# Reading a Minibinder Interface on an ABC System Middle Component

The surface that this binder covers is mostly greasy. One target helix presents small and branched nonpolar side chains, an aromatic pocket sits to one side, and charged residues line the edges. The target is a three component ABC system middle component from *Alicyclobacillus*, and the binder is a 63-residue protein of three helices. Nothing here was measured: the structures were modelled, and binding effects were judged computationally from the predicted interfaces.

Target sequence: MGIENLAELSFNPFHMARIIMYFLSAAGGAASFPRVYLVLPMVLYDPSRSVLMRANARSSLYSLFLDDQSKREHLAGLQRRYMEYKPLTNESLVVGASREWLKVDSTIAVSQLVRYQDITEPNLRGLYKAAHYLGVILHKEPHDARVFMSLGVYPV

Starting binder sequence: MSIKEMVKELLKLLKNDPSLFRFLVRVVKEFKDGDSEEAIKKFRRILEALRKIFKYQRKVRKE

Structure prediction before any mutation:
Amino acid sequence: MGIENLAELSFNPFHMARIIMYFLSAAGGAASFPRVYLVLPMVLYDPSRSVLMRANARSSLYSLFLDDQSKREHLAGLQRRYMEYKPLTNESLVVGASREWLKVDSTIAVSQLVRYQDITEPNLRGLYKAAHYLGVILHKEPHDARVFMSLGVYPV
Amino acid sequence: MSIKEMVKELLKLLKNDPSLFRFLVRVVKEFKDGDSEEAIKKFRRILEALRKIFKYQRKVRKE
Repeated sequence: MGIENLAELSFNPFHMARIIMYFLSAAGGAASFPRVYLVLPMVLYDPSRSVLMRANARSSLYSLFLDDQSKREHLAGLQRRYMEYKPLTNESLVVGASREWLKVDSTIAVSQLVRYQDITEPNLRGLYKAAHYLGVILHKEPHDARVFMSLGVYPV
Repeated sequence: MSIKEMVKELLKLLKNDPSLFRFLVRVVKEFKDGDSEEAIKKFRRILEALRKIFKYQRKVRKE
């Protein structure tokens, strides 16, 4: 599935809010605003999504993206995409709050845990799996500053 | 809080991000389909989320 096809389906803020729910469910139930803004630009970009889809519970931010130059290429353009996806993330947070899927406060929390394993359609399951493993790897990192420094993203 | 007061709050927030106008149209359509009491609760949750998002955005701009 190409980026354009995914983009057509994925720019529905309700669908985007579901993606964020799978991230948060695997991230200890909540995450800071800056971390949540990473979700769509990483999950909706085919190179980084493909890496996350092949992850497992022992994966780390370092082992998936950073320990080799070829792996770092999967993060190409992340700063630009971080900025470009902010409005869609904001809409998705509002929609999620309206549906009681998300609670938006000083942090963003999922109101009900979701599991990508419950999804039978394989393309959708893979998308939610990528969000899940982004949650897993970021939750292993206690400090936002280190995450953003490692990714080379300035969280504006 | 009344629907009138919520609409005023929403219009104030739209000054900060006019792109939310299309989103507002979608939200209003949902009100027409729903129970008015449930629609008010949904609208309140929307306003609370927007306040938090804009609070975060102001904090980031200061830095």

In the starting model, helix 3 of the binder did most of the work. I46, A49, L50 and I53 lay along the target helix that carries N90, L93, V94 and S98. Y56 filled the aromatic pocket of target F33, P34 and Y37, and V60 met target V156. R45 and K52 paired with target E100 and D105. F23, in the loop before helix 2, covered target V94 and V95, while R26 on helix 2 reached F14.

Each design below changed the current template, and its substitutions were kept only if it became the new template.

## I46T and Y56D

This design placed two polar residues on helix 3, I46T and Y56D, and its predicted affinity fell far below the template's. The template stayed as it was. I46 had rested against target V94 and S98, and Y56 against F33, P34 and Y37. The new complex was not modelled with confidence, so its contacts cannot be read. A likely reason is that a small, charged aspartate suits an aromatic pocket poorly, though I46T may have contributed.

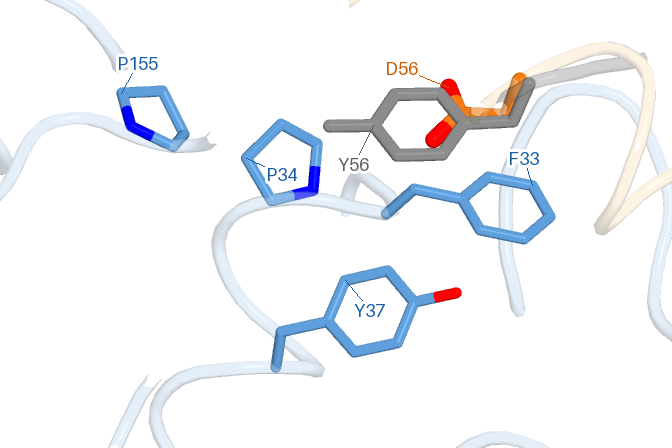
Y56D near target F33, P34, Y37 and P155, with the old side chain in gray, the new one in orange and the target's residues in blue. The close-ups each come from a single predicted structure, whose polar contacts are dashed; a bond that most other predictions lack is treated as absent in the text.

## F23N, R26V and I53N

With F23N in the loop, R26V on helix 2 and I53N on helix 3, the design ranked much lower in the predictions, and the template was retained. F23 had covered target V94 and V95, R26 had touched F14, and I53 had sat against N90 and L93. Again the model gave no trustworthy placement for the new side chains. Two asparagines in place of large nonpolar residues probably gave up greasy contact, but the three effects cannot be separated.

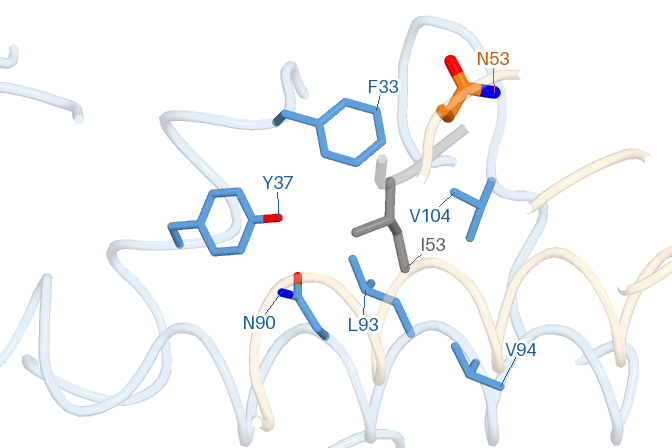
I53N laid onto the earlier design's pose, near target F33, Y37, N90, L93, V94 and V104.

## F23Q, E30A and I46M

F23Q in the loop, E30A on helix 2 and I46M on helix 3 left predicted affinity about level, so the template did not change. Q23 made only light contact with target E91 and V94, where F23 had covered V94 and V95. A30 lost a faint touch on F14. M46 still lay against V94 and S98, perhaps because methionine is also long and nonpolar.

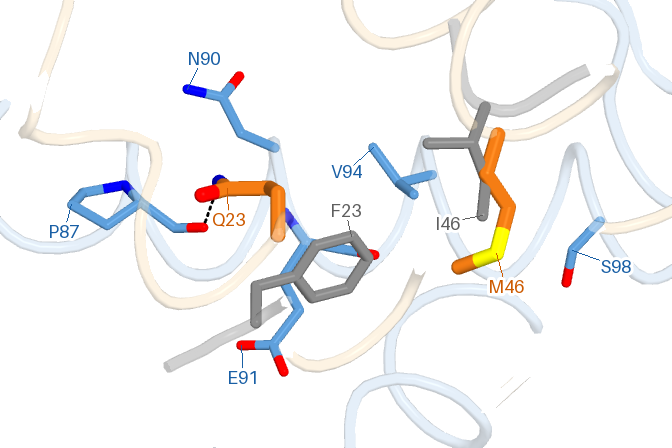
F23Q and I46M, with the old binder laid onto the new pose, near target P87, N90, E91, V94 and S98.

## F23M, R26K and Y56Q

The modelled interaction got weaker when F23M, R26K and Y56Q were combined, and the template was kept. M23 moved its contact to target E91 and V94. K26 left F14 for P13 and formed a salt bridge with E91, while the binder's E30 gained one with R99. At the other end, Q56 kept F33 but lost P34 and Y37. Glutamine has no aromatic ring, which may be why the new charge pairs did not compensate. That remains an inference from a mixed design.

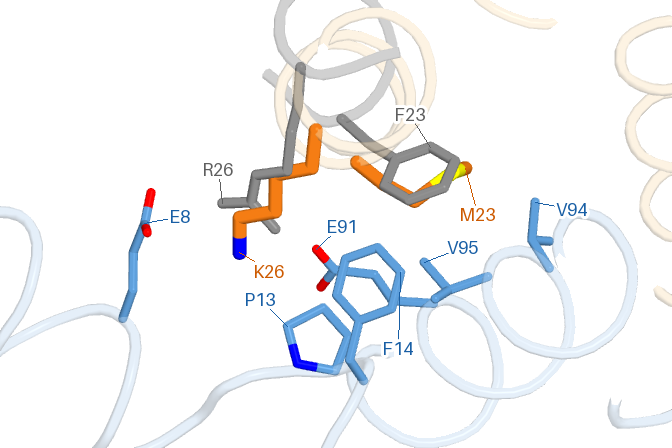
F23M and R26K near target E8, P13, F14, E91, V94 and V95.

## K42T and V60L

Two helix 3 substitutions, K42T and V60L, produced no real change in predicted rank, and the template carried on. K42 had lain against target S98 with its positive charge close to that of R99. T42 removed that clash of charge but only grazed S98. L60 stayed against V156, as expected of one nonpolar side chain replacing another.

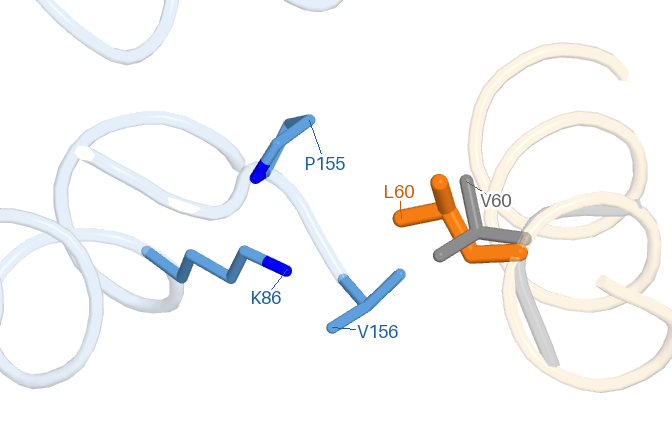
V60L near target K86, P155 and V156.

## K42R and V60I

K42R and V60I, at the same two positions, also came out roughly even with the template in the predictions, and neither was carried forward. R42 kept the positive charge and touched target S98 only lightly. I60 held its place against V156, and F23 picked up contact with P13. Valine and isoleucine are similar in shape and greasiness, which fits the small effect.

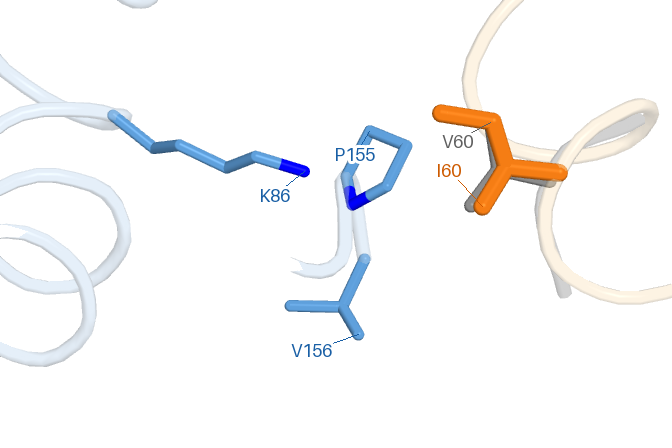
V60I near target K86, P155 and V156.

## F23W and L50V

Predicted affinity rose by a large margin with F23W in the loop and L50V on helix 3, and this design became the new template. F23 had covered target V94 and V95. W23 instead lay against E91, with hydrogen bonds to it from both its backbone and its side chain. The pose shifted, giving L20 a backbone hydrogen bond to N90 and bringing F21 against N90 and E91. V50 touched V94 more lightly than L50 had. Tryptophan can hydrogen-bond through its side chain and phenylalanine cannot, which may have helped, but L50V and the shift share any credit.

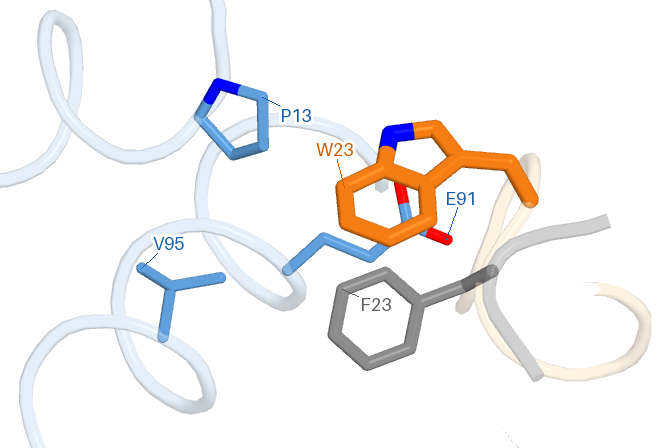
F23W, with the old binder laid onto the new pose, near target P13, E91 and V95.

## K8A and K52A

K8A on helix 1 and K52A on helix 3 lowered the predicted rank, so W23 and V50 went forward without them. K8 had no steady contact with the target before or after. K52 had lain against target V104 and D105 and paired with D105; A52 kept the contact but lost the salt bridge. The pose also moved: V50 and I53 gained contact with V94 and F33, while L20 and F21 lost theirs with N90 and E91. The missing charge pair may have cost something, but the shift clouds the cause.

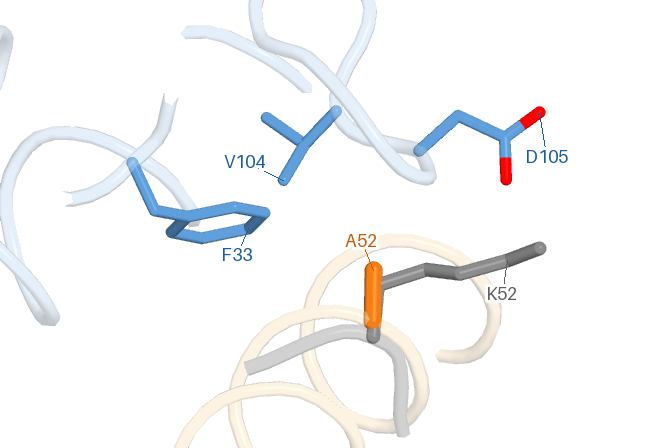
K52A near target F33, V104 and D105.

## K4E and M6L

This design changed helix 1 alone, with K4E and M6L, and it was predicted to bind far more weakly. The template was unchanged. Neither position touched the target before or after. Elsewhere, V50 settled more firmly against target V94, and L20 lost its backbone hydrogen bond to N90. Those small differences do not account for so large a drop.

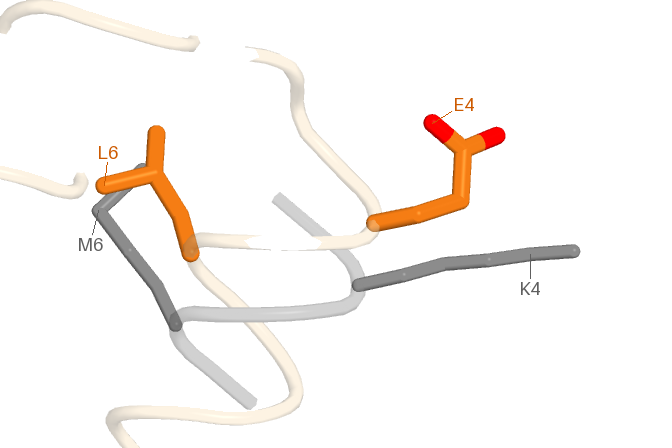
K4E and M6L on helix 1, with no target residue close enough to be drawn.

## E30S, G34D and E48S

E30S on helix 2, G34D in the loop after it and E48S on helix 3 ranked higher in the predictions, and all three joined W23 and V50 in a new template. None of these positions had steady contact with the target, before or after. The contacts therefore do not explain the gain. Any benefit may have been indirect, and it cannot be assigned to one substitution.

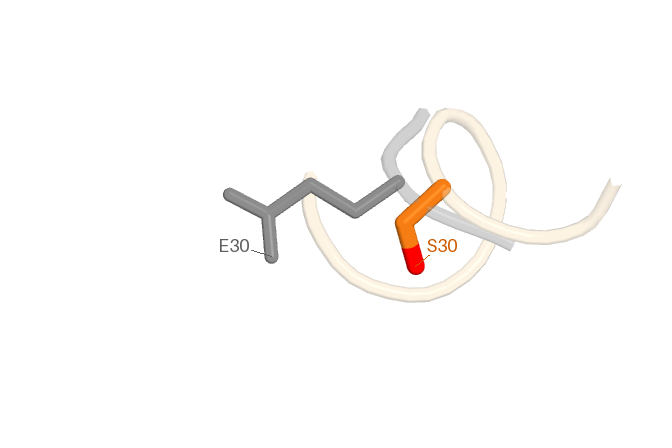
E30S on helix 2, with no target residue close enough to be drawn.

## L13V, K42T and R58E

Combining L13V on helix 1 with K42T and R58E on helix 3 weakened the modelled interaction, and the template was kept. L13 and R58 made no steady target contact in either form. T42 only skimmed target S98, where K42 had rested against it, a modest loss that fits threonine's shorter side chain. The contacts leave most of the result unexplained.

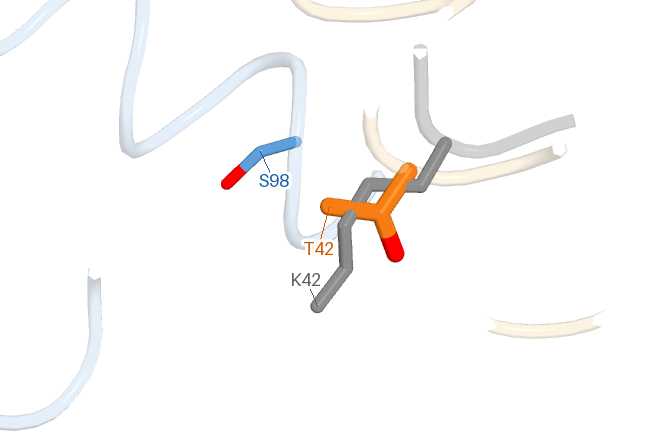
K42T near target S98.

## F21Y, W23F and K42I

F21Y and W23F in the loop, with K42I on helix 3, left the design predicted to rank about equal to the template, which stayed in place. Y21 lost contact with target N90, E91 and V94. F23 gave up both hydrogen bonds to E91 but lay against P13, E91 and V95. L20 exchanged its backbone hydrogen bond to N90 for contact with N90 and E91, R22 let go of P87 and E91, and I42 grazed S98. Phenylalanine's aromatic ring may have kept enough nonpolar contact to offset the losses.

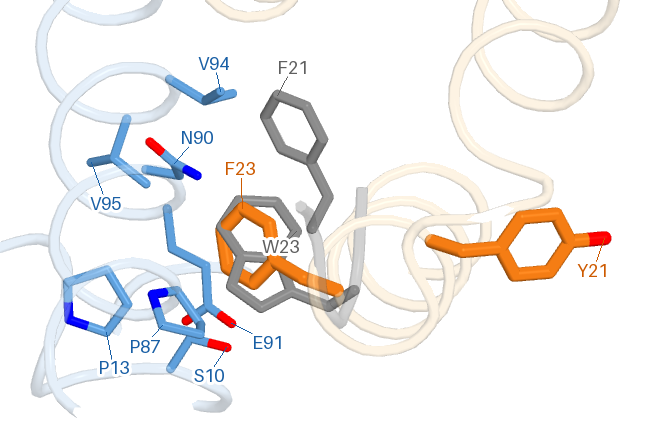
W23F and F21Y near target S10, P13, P87, N90, E91, V94 and V95.

## R45Y and Q57K

R45Y and Q57K, both on helix 3, sent predicted affinity down sharply, and the template was retained. R45 had hydrogen-bonded through its side chain to the backbone of target A97 and S98 and formed a salt bridge with E100. Y45 kept only contact with A97 and E100. Q57 had lightly touched K86 and V156, and K57 touched nothing steadily. The binder's K41 did form a new salt bridge with E100. Tyrosine is uncharged at neutral pH and cannot replace arginine's charge pairing, a probable part of the loss.

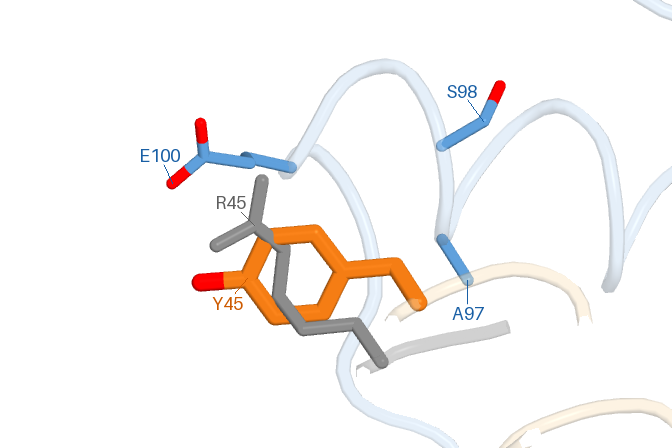
R45Y near target A97, S98 and E100.

## R58E and V60M

With R58E and V60M near the end of helix 3, the design fell below the template in predicted rank, and neither substitution was kept. Position 58 had no steady target contact in either form. M60 still lay against target V156, much as V60 had. The contacts offer no clear reason for the decline.

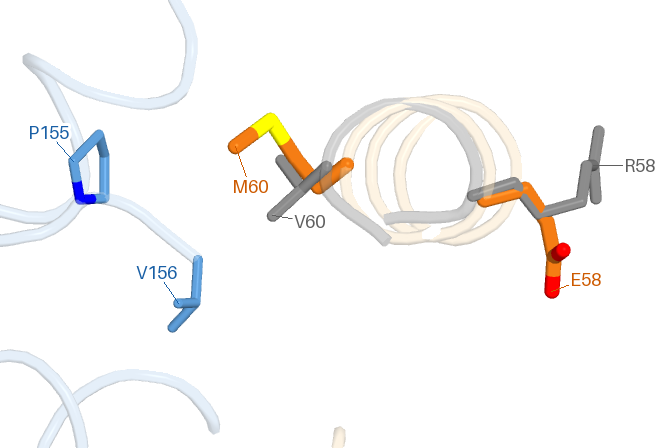
V60M and R58E near target P155 and V156.

## F21H, K42T and K52A

F21H in the loop, with K42T and K52A on helix 3, made little difference to predicted affinity, so the template stood. H21 lost contact with target N90, E91 and V94, T42 only brushed S98, and A52 gave up the salt bridge with D105 while staying against V104 and D105. The pose shifted, costing L20 and R22 their backbone hydrogen bonds to N90 and E91 and R22 its contact with P87. In return, L20 met E91 and V94, and W23 met V94. These nonpolar gains may have balanced the losses.

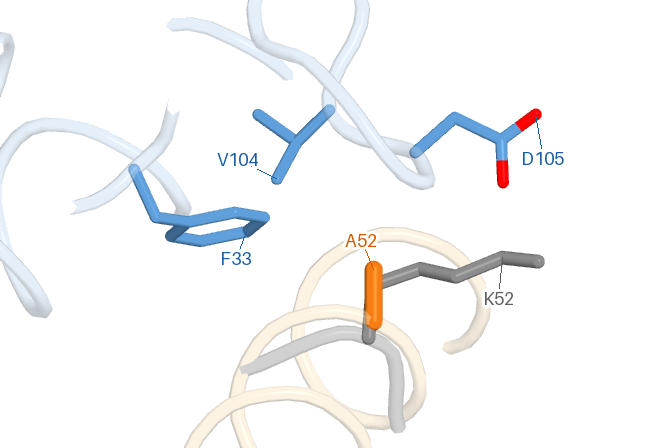
K52A near target F33, V104 and D105.

## K42Q and Y56V

K42Q and Y56V, on helix 3, were predicted to weaken binding severely, and the template was left alone. Q42 touched target S98 only lightly. V56 kept F33 but lost P34 and Y37, both of which Y56 had reached. Valine is smaller and has no aromatic ring, so it probably filled the pocket poorly.

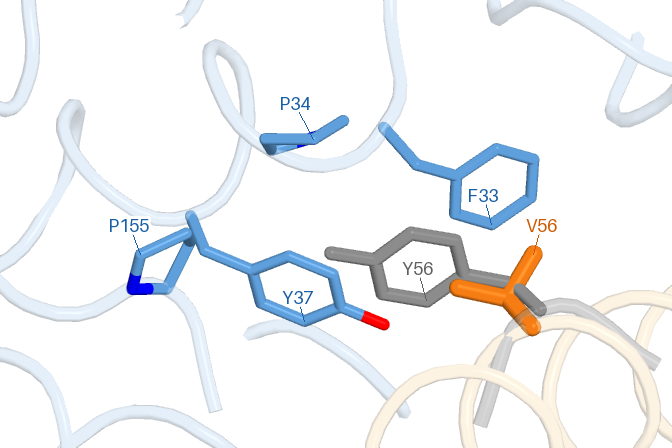
Y56V near target F33, P34, Y37 and P155.

## The best design

The overall best was the template set by E30S, G34D and E48S, which also carried F23W and L50V. It was predicted to rank far above the starting design.

Final binder sequence: MSIKEMVKELLKLLKNDPSLFRWLVRVVKSFKDDDSEEAIKKFRRILSAVRKIFKYQRKVRKE

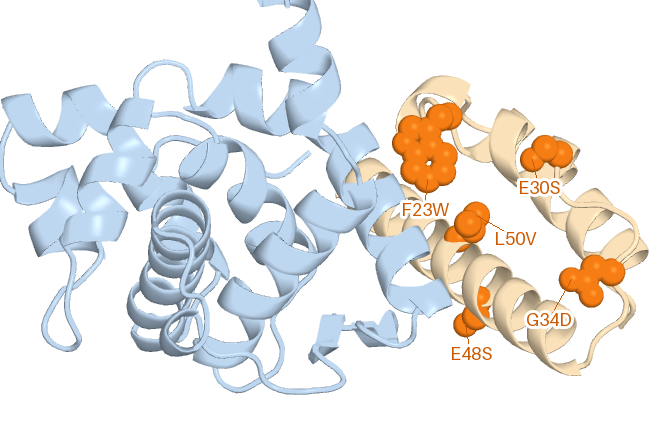
The whole final complex, with the target in pale blue, the binder in pale orange and the side chains that differ from the start as orange spheres.

## What this target wants from a binder

The predictions most consistently favor an aromatic side chain at binder position 56, facing target F33, P34 and Y37. Aspartate, glutamine and valine there all appeared in designs that ranked lower, though always beside other substitutions. Position 45 appears to want arginine, which reaches both the backbone of A97 and S98 and the charge of E100. Only tyrosine was tried instead, alongside Q57K.

Along target V94 and S98, position 46 should stay nonpolar: methionine was tolerated, while threonine appeared in a design that fared badly. Position 53 probably has the same need beside N90, on the evidence of one mixed design with asparagine. At position 60, against V156, valine, leucine and isoleucine looked interchangeable. Methionine's result there is confounded by R58E, itself present in two weaker designs and best avoided.

In the loop, tryptophan at position 23 came with the largest predicted gain, yet a later design with phenylalanine held level, so its hydrogen bonds may be helpful without being essential. Position 21 tolerated tyrosine and histidine in mixed designs. Position 42 also looked permissive, and lysine at 52 is a reasonable but unproven partner for D105.

Finally, residues away from the interface deserve care. Substitutions at 4 and 6 accompanied a large predicted loss, and those at 30, 34 and 48 a gain, with no contact to explain either.